# Nanobody changes against an Ustilaginaceae polyketide cyclase/dehydrase

The nanobody covered a largely hydrophobic surface of a polyketide cyclase/dehydrase from Ustilaginaceae, formed mainly by a helical stretch and neighbouring loops. All structures and binding effects here were computed, not measured, and may be mistaken.

Target sequence: MSNPSHPPSRVIETTIHISAPLPTIRSILLDFQSYPTWSRFIASITPPSSSTELSIGTPLTVTLNPPGGSTMALTPHVVHLDDKGFGWQGHLANVTGLLDGKHLFLLEEEEEEEGGEGGTIFRHREEFGGVLYTPLMSWLGMGSRTKDGFEVFGEALKKRAEEVAGKQLS

Starting nanobody: QVQLQESGGGLVQPGGSLRLSCAASGSISSIDFIGWYRQPPGKQREWVATIFSNGFTYYADSVKGRFAISRDNAKNTVYLQMNDLKPEDTAVYYCNAMKDFSQSWGQGTQVTVSS

Folding the sequences together gives this model.
Amino acid sequence: MSNPSHPPSRVIETTIHISAPLPTIRSILLDFQSYPTWSRFIASITPPSSSTELSIGTPLTVTLNPPGGSTMALTPHVVHLDDKGFGWQGHLANVTGLLDGKHLFLLEEEEEEEGGEGGTIFRHREEFGGVLYTPLMSWLGMGSRTKDGFEVFGEALKKRAEEVAGKQLS
Amino acid sequence: QVQLQESGGGLVQPGGSLRLSCAASGSISSIDFIGWYRQPPGKQREWVATIFSNGFTYYADSVKGRFAISRDNAKNTVYLQMNDLKPEDTAVYYCNAMKDFSQSWGQGTQVTVSS
């Protein structure tokens, strides 16, 4: 009777290859204090001043600069955190069910045996829900602006991570 | 940055009606969408209704069929017609406008539904 479930079509995702070890890229992604020096799309990520360690449920203040748009702030909370990734859950206007987004930064090592070079694939992903998804993401073009921001972020991360990895290897 | 001013709140008996207004300092035809939100006493702010620049409207389930959002571009004003009001509609009502990911909030107008 039931079919295997299909992935939701309400996903924006970009991928980029980075010539750097996974732990190096992960440490850059979690070094929130340094974001203003290298990241334009995600201008800042600020955990609570009382928190010394990031954990599931930690609230964050995130400032974004979407391409073609104004600076915006979000107050999401951490929902994904492991050795290969990090992510948060946000809500437009802090109202659940309007436009909800799970924002994921995912890393996967490439097999050295096959390519000889090695490296890491960075997957930048947002999974959306909410009653205003279609008018916001499709009709008003916010989805394509989000994807453009993900691509800009991925290039900036690649540049930063490869610079850091180059210093570590010399 | 557009500025928003709500008006039209007040005290009304259950079953009554009110019309809220959200006046914008600039042209609302250039704004992507304008929405109404409400914050009941001691509760989190919740969404009520939204009108998009193309005229499409969306409503929360709790108000569908009782509330109607509309706009008058010549007056740069968005309205919320609230009919068949219930005590649970008591809240501060806010309007919010979105353009290019940037949001602007009004200061709110109080609606009290009490016998």

Numbering is sequential along each chain, not an antibody scheme. Initially, the binder's CDR1 and CDR2 loops covered target L132, P135, L136, W139 and L140. Its framework met target A93, V95, L98 and V131, while CDR3 reached target P66, S70, M72, M142 and R145. Every change below was in the binder.

## Mutant 1

D100->N, S102->A and Q103->M altered CDR3. D100 had a salt bridge to target R145 and a backbone hydrogen bond to S70. S102 grazed target S70, and Q103 grazed L92 and A93.

Computed binding went up, making this mutant the current lead. N100 lost the salt bridge but kept the backbone bond and rested against target G69, while A102 stayed peripheral. M103 settled onto target L92 and A93, which plausibly suited its nonpolar side chain, though no change was isolated.

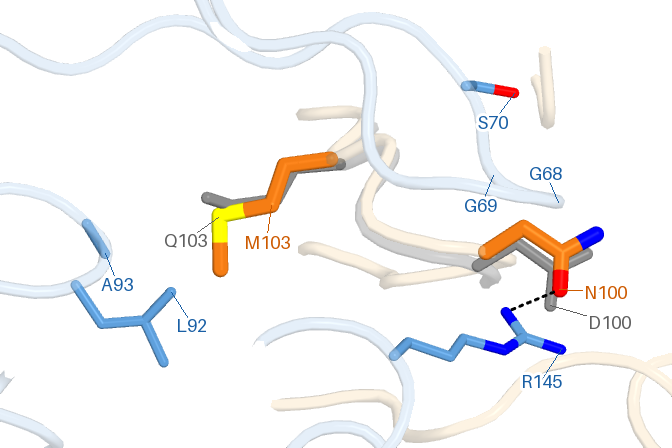
D100->N and Q103->M near target G69, S70, L92, A93 and R145, with old side chains gray, new ones orange and target residues blue. In every panel, a dashed line is a polar contact in that particular model; some don't hold up in repeat predictions, and the text doesn't count them.

## Mutant 2

This mutant combined F56->K and Y58->F in CDR2 with N96->Q in CDR3. F56 lay against target W139, and Y58 against L132, P135 and W139. N96 had no lasting contact.

Predicted binding was stronger, and all three changes were kept. K56 and F58 retained the same partners, and Q96 gained none, so the contacts left the improvement unexplained.

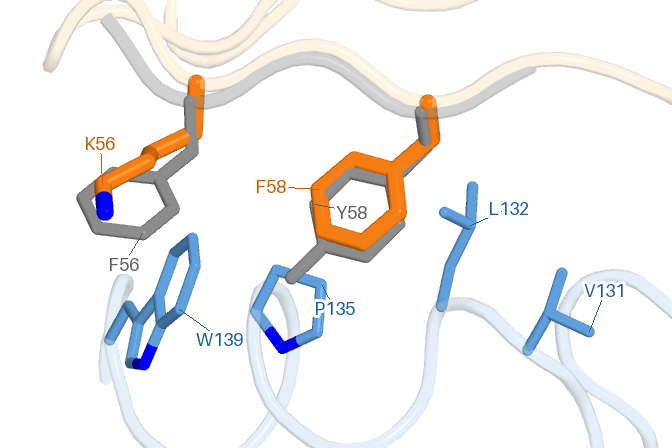
Y58->F and F56->K beside target L132, P135 and W139.

## Mutant 3

D32->L replaced a CDR1 residue resting on target L140, and A102->L replaced one that brushed target S70.

Computed binding went down sharply, and mutant 2 remained the current lead. The binder could not be placed reliably, leaving the cause unclear. Either leucine may have been a poor fit where a charged or small residue had been.

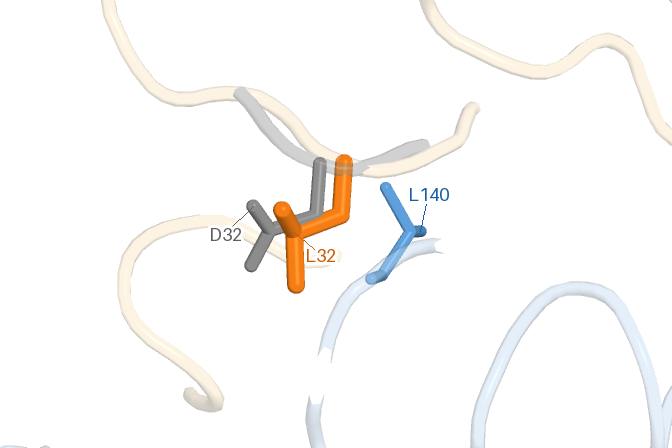
D32->L next to target L140.

## Mutant 4

F58->I came with N100->T. F58 contacted target L132, P135 and W139, while N100 met target G69 and bonded to the backbone of S70.

Predicted binding was far weaker, and neither change was kept. No dependable complex emerged. Both new side chains branch close to the backbone, which might have disturbed either loop's fit.

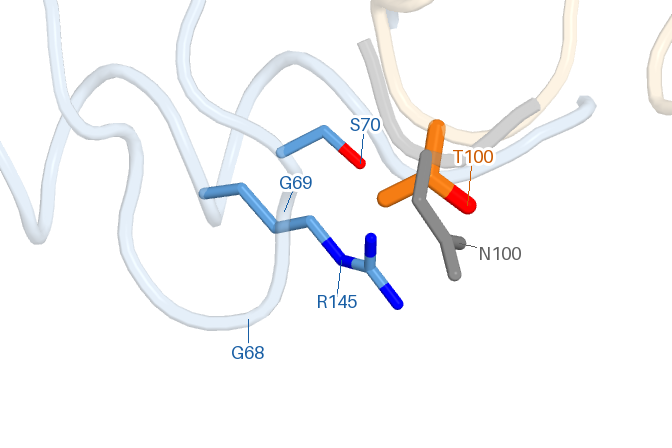
N100->T with target G68, G69, S70 and R145.

## Mutant 5

F101->Y and A102->S each added a hydroxyl to CDR3. F101 sat among target P66, M72, M142 and R145, and A102 lightly touched S70.

Computed binding was essentially unchanged, so mutant 2 stayed the current lead. Y101 kept the ring's partners, added target G69 and hydrogen-bonded to the backbone of M142, while S102 remained marginal. The new bond may only have repaid the cost of taking a hydroxyl out of water, or the serine may have offset a gain.

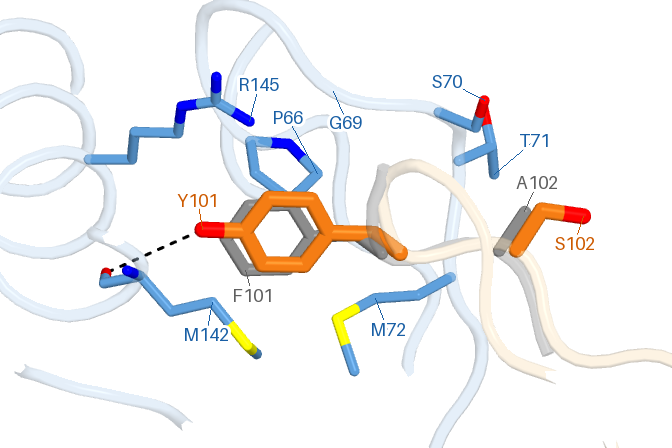
F101->Y and A102->S among target P66, S70, M72, M142 and R145.

## Mutant 6

F58->S changed the ring lying on target L132, P135 and W139, and N100->Q lengthened the amide beside target G69 and S70.

The pair made predicted binding much weaker and was dropped. S58 only skimmed target L132, and Q100 kept the S70 backbone bond but lost G69. Binder D32 and F52 also came away from target L140, and F52 from L136, suggesting that the wider hydrophobic patch had loosened.

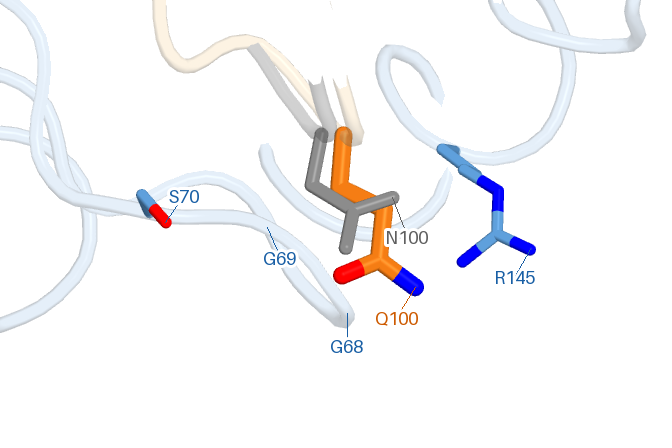
N100->Q beside target G68, G69, S70 and R145.

## Mutant 7

Here S53->K and K99->A accompanied F58->W. S53 had no stable partner, K99 grazed target S70, and F58 covered target L132, P135 and W139.

Computed binding went far down, leaving the current lead in place. There was no trustworthy bound structure. Tryptophan may have been too large for position 58, although the two charge changes could also have mattered.

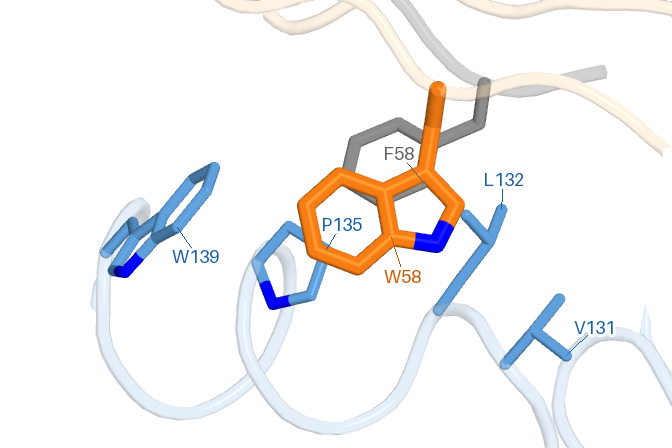
F58->W against target V131, L132, P135 and W139.

## Mutant 8

F58->W was next combined with K99->V and F101->L. F58 and K99 had the contacts just described, and F101 nestled among target P66, M72, M142 and R145.

Predicted binding was much weaker, and the mutant was set aside. Its position on the target was uncertain. Leucine perhaps filled the space at 101 less well than a flat ring, but its effect could not be separated from the others.

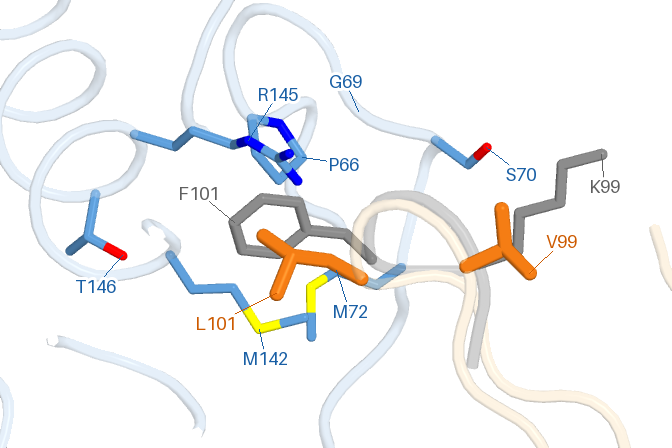
F101->L and K99->V near target P66, S70, M72, M142 and R145.

## Mutant 9

The changes were T50->N, F52->L and M103->K. In CDR2, T50 brushed target L132, and F52 spanned L132, P135, L136 and L140. M103 lay on target L92 and A93.

Computed binding went down steeply, so mutant 2 was retained. No reliable arrangement was found. A smaller side chain at 52 and more polar ones at 50 and 103 could each have suited these nonpolar partners less well.

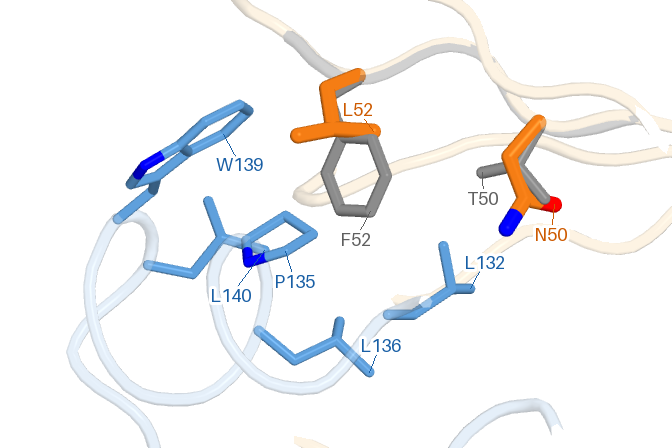
F52->L and T50->N, laid onto the earlier design's pose, with target L132, P135, L136 and L140.

## Mutant 10

S53->N was paired with F101->Y. S53 made no persistent contact, whereas F101 touched target P66, M72, M142 and R145.

With stronger predicted binding, this became the current lead. N53 just reached target L140, and Y101 again added G69 and the hydrogen bond to the M142 backbone. Comparison with mutant 5 suggested that N53 helped, or that S102 had masked a benefit of tyrosine there.

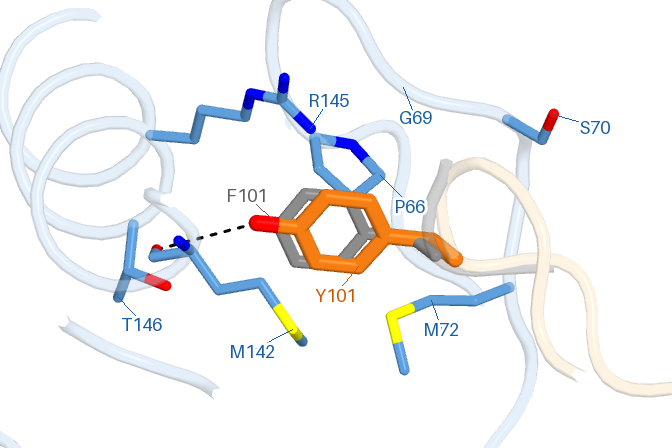
F101->Y amid target P66, G69, M72, M142 and R145.

## Mutant 11

This mutant carried N53->W, F58->W and Y101->L. N53 skimmed target L140, F58 lay on L132, P135 and W139, and Y101 occupied the site around target M72 and M142.

Predicted binding was far weaker, and mutant 10 stayed the current lead. The complex was too uncertain to interpret. Mutant 8 shared W58 and L101, casting suspicion on those changes without separating them.

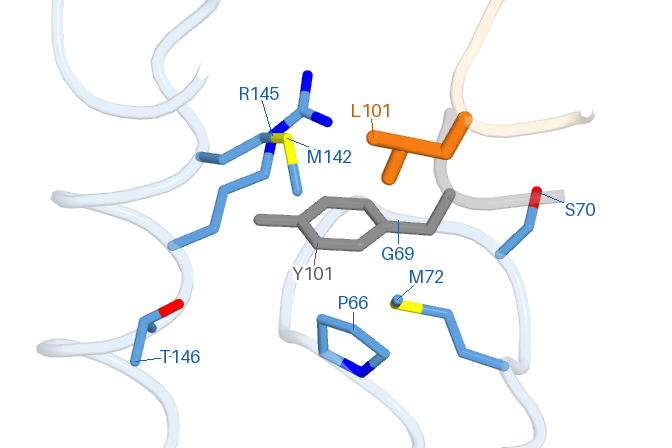
Y101->L with target P66, M72, M142 and R145.

## Mutant 12

T50->I in CDR2 and M98->F in CDR3 replaced residues that only grazed target L132 and L92, respectively.

Computed binding went up, and both changes entered the current lead. I50 pressed against target L98, binder F98 met target M142, and framework W47 gained target V95. Turning marginal contacts into hydrophobic packing probably helped, though each change's share was unknown.

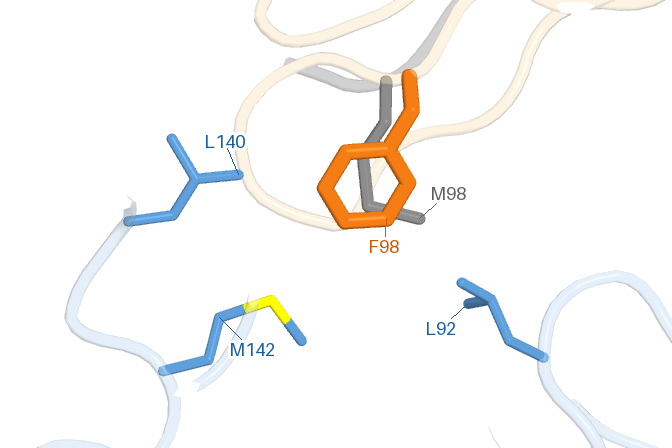
M98->F near target L92, L140 and M142.

## Mutant 13

K56->R and F58->V altered CDR2. In the current lead, K56 rested on target W139, and F58 on L132 and P135.

Predicted binding was weaker, so both were discarded. R56 still met target W139, but V58 had no lasting partner. Binder I50 lost target L98, and binder F52 exchanged target L136 for W139. Valine was probably too short to stand in for the ring.

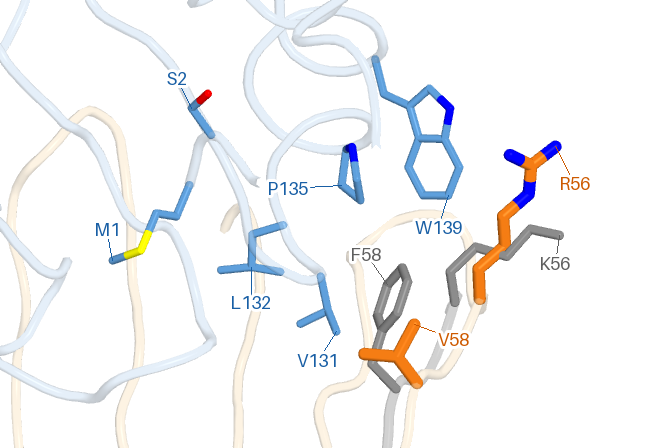
F58->V and K56->R beside target L132, P135 and W139.

## Mutant 14

I50->T and K56->F restored two starting residues. I50 had contacted target L98, and K56 target W139.

Computed binding went down, and mutant 12 remained the current lead. T50 merely brushed target L132, while F56 kept W139. Binder F33 gained target L140, but binder W47 lost target V95, and N100 lost a hydrogen bond to the target G68 backbone. This was consistent with isoleucine supporting packing near the framework, although F56 may also have contributed.

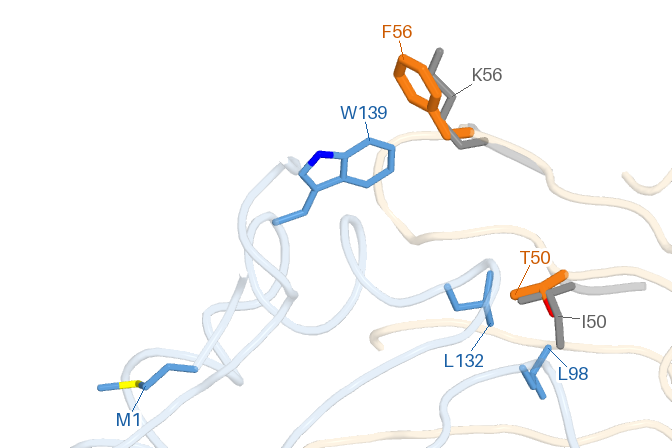
K56->F and I50->T with target L98, L132 and W139.

## Mutant 15

F52->E, F58->L and Y101->E replaced three aromatic residues. F52 and F58 shared target L132 and P135, with F52 also on L136. Y101 touched target P66, G69, S70, M72, M142 and R145.

Predicted binding was much weaker, and nothing was carried forward. E52 only skimmed target P135 and W139, and L58 shifted to V131. E101 formed a salt bridge with target R145 and a hydrogen bond to the S70 backbone. Elsewhere, binder I50, K56 and F98 lost their partners, though F98 found target L136 and W47 gained G97. The new polar bonds apparently could not make up for the lost packing.

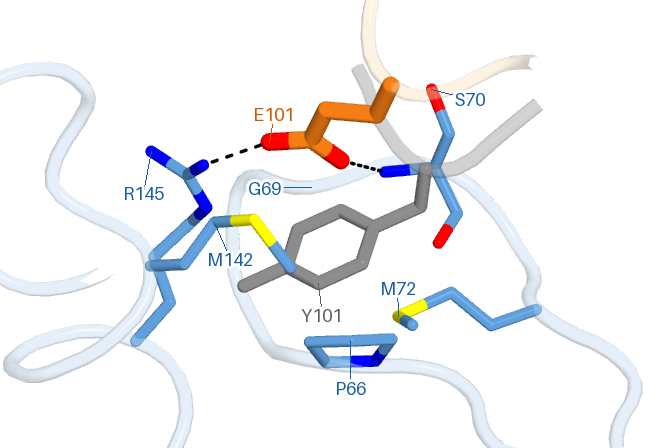
Y101->E among target P66, S70, M72, M142 and R145.

## The final design and what the predictions favored

Mutant 12 was the best overall, with far stronger predicted binding than the start. It carried T50->I, S53->N, F56->K, Y58->F, N96->Q, M98->F, D100->N, F101->Y, S102->A and Q103->M.

Final sequence: QVQLQESGGGLVQPGGSLRLSCAASGSISSIDFIGWYRQPPGKQREWVAIIFNNGKTFYADSVKGRFAISRDNAKNTVYLQMNDLKPEDTAVYYCQAFKNYAMSWGQGTQVTVSS

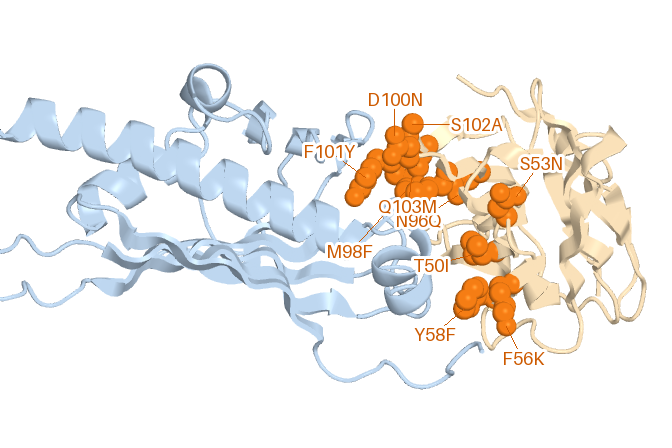
The whole final complex, with the target pale blue, the binder pale orange and side chains differing from the start as orange spheres.

The predictions favored aromatic rings at the heart of the interface: phenylalanines at binder positions 52 and 58 over target L132 and P135, and tyrosine or phenylalanine at 101 among target P66, M72 and M142. Around these, they favored hydrophobic I50, F98 and M103 against target L98, M142 and L92, respectively. A neutral amide at 100 hydrogen-bonded to target G68, S70 and R145, and lysine at 56 sufficed against target W139. Binder D32, F33, Y37, W47 and W105 completed the interface.

The predictions argued against trading those rings for aliphatic or charged side chains, even to gain a salt bridge. Every mutant that replaced F58, whether with something smaller or with tryptophan, had weaker computed binding. Added hydrophobicity was not enough in itself, as the leucines at 32 and 102 showed. Because changes always came in groups, these preferences for individual positions remained inferences.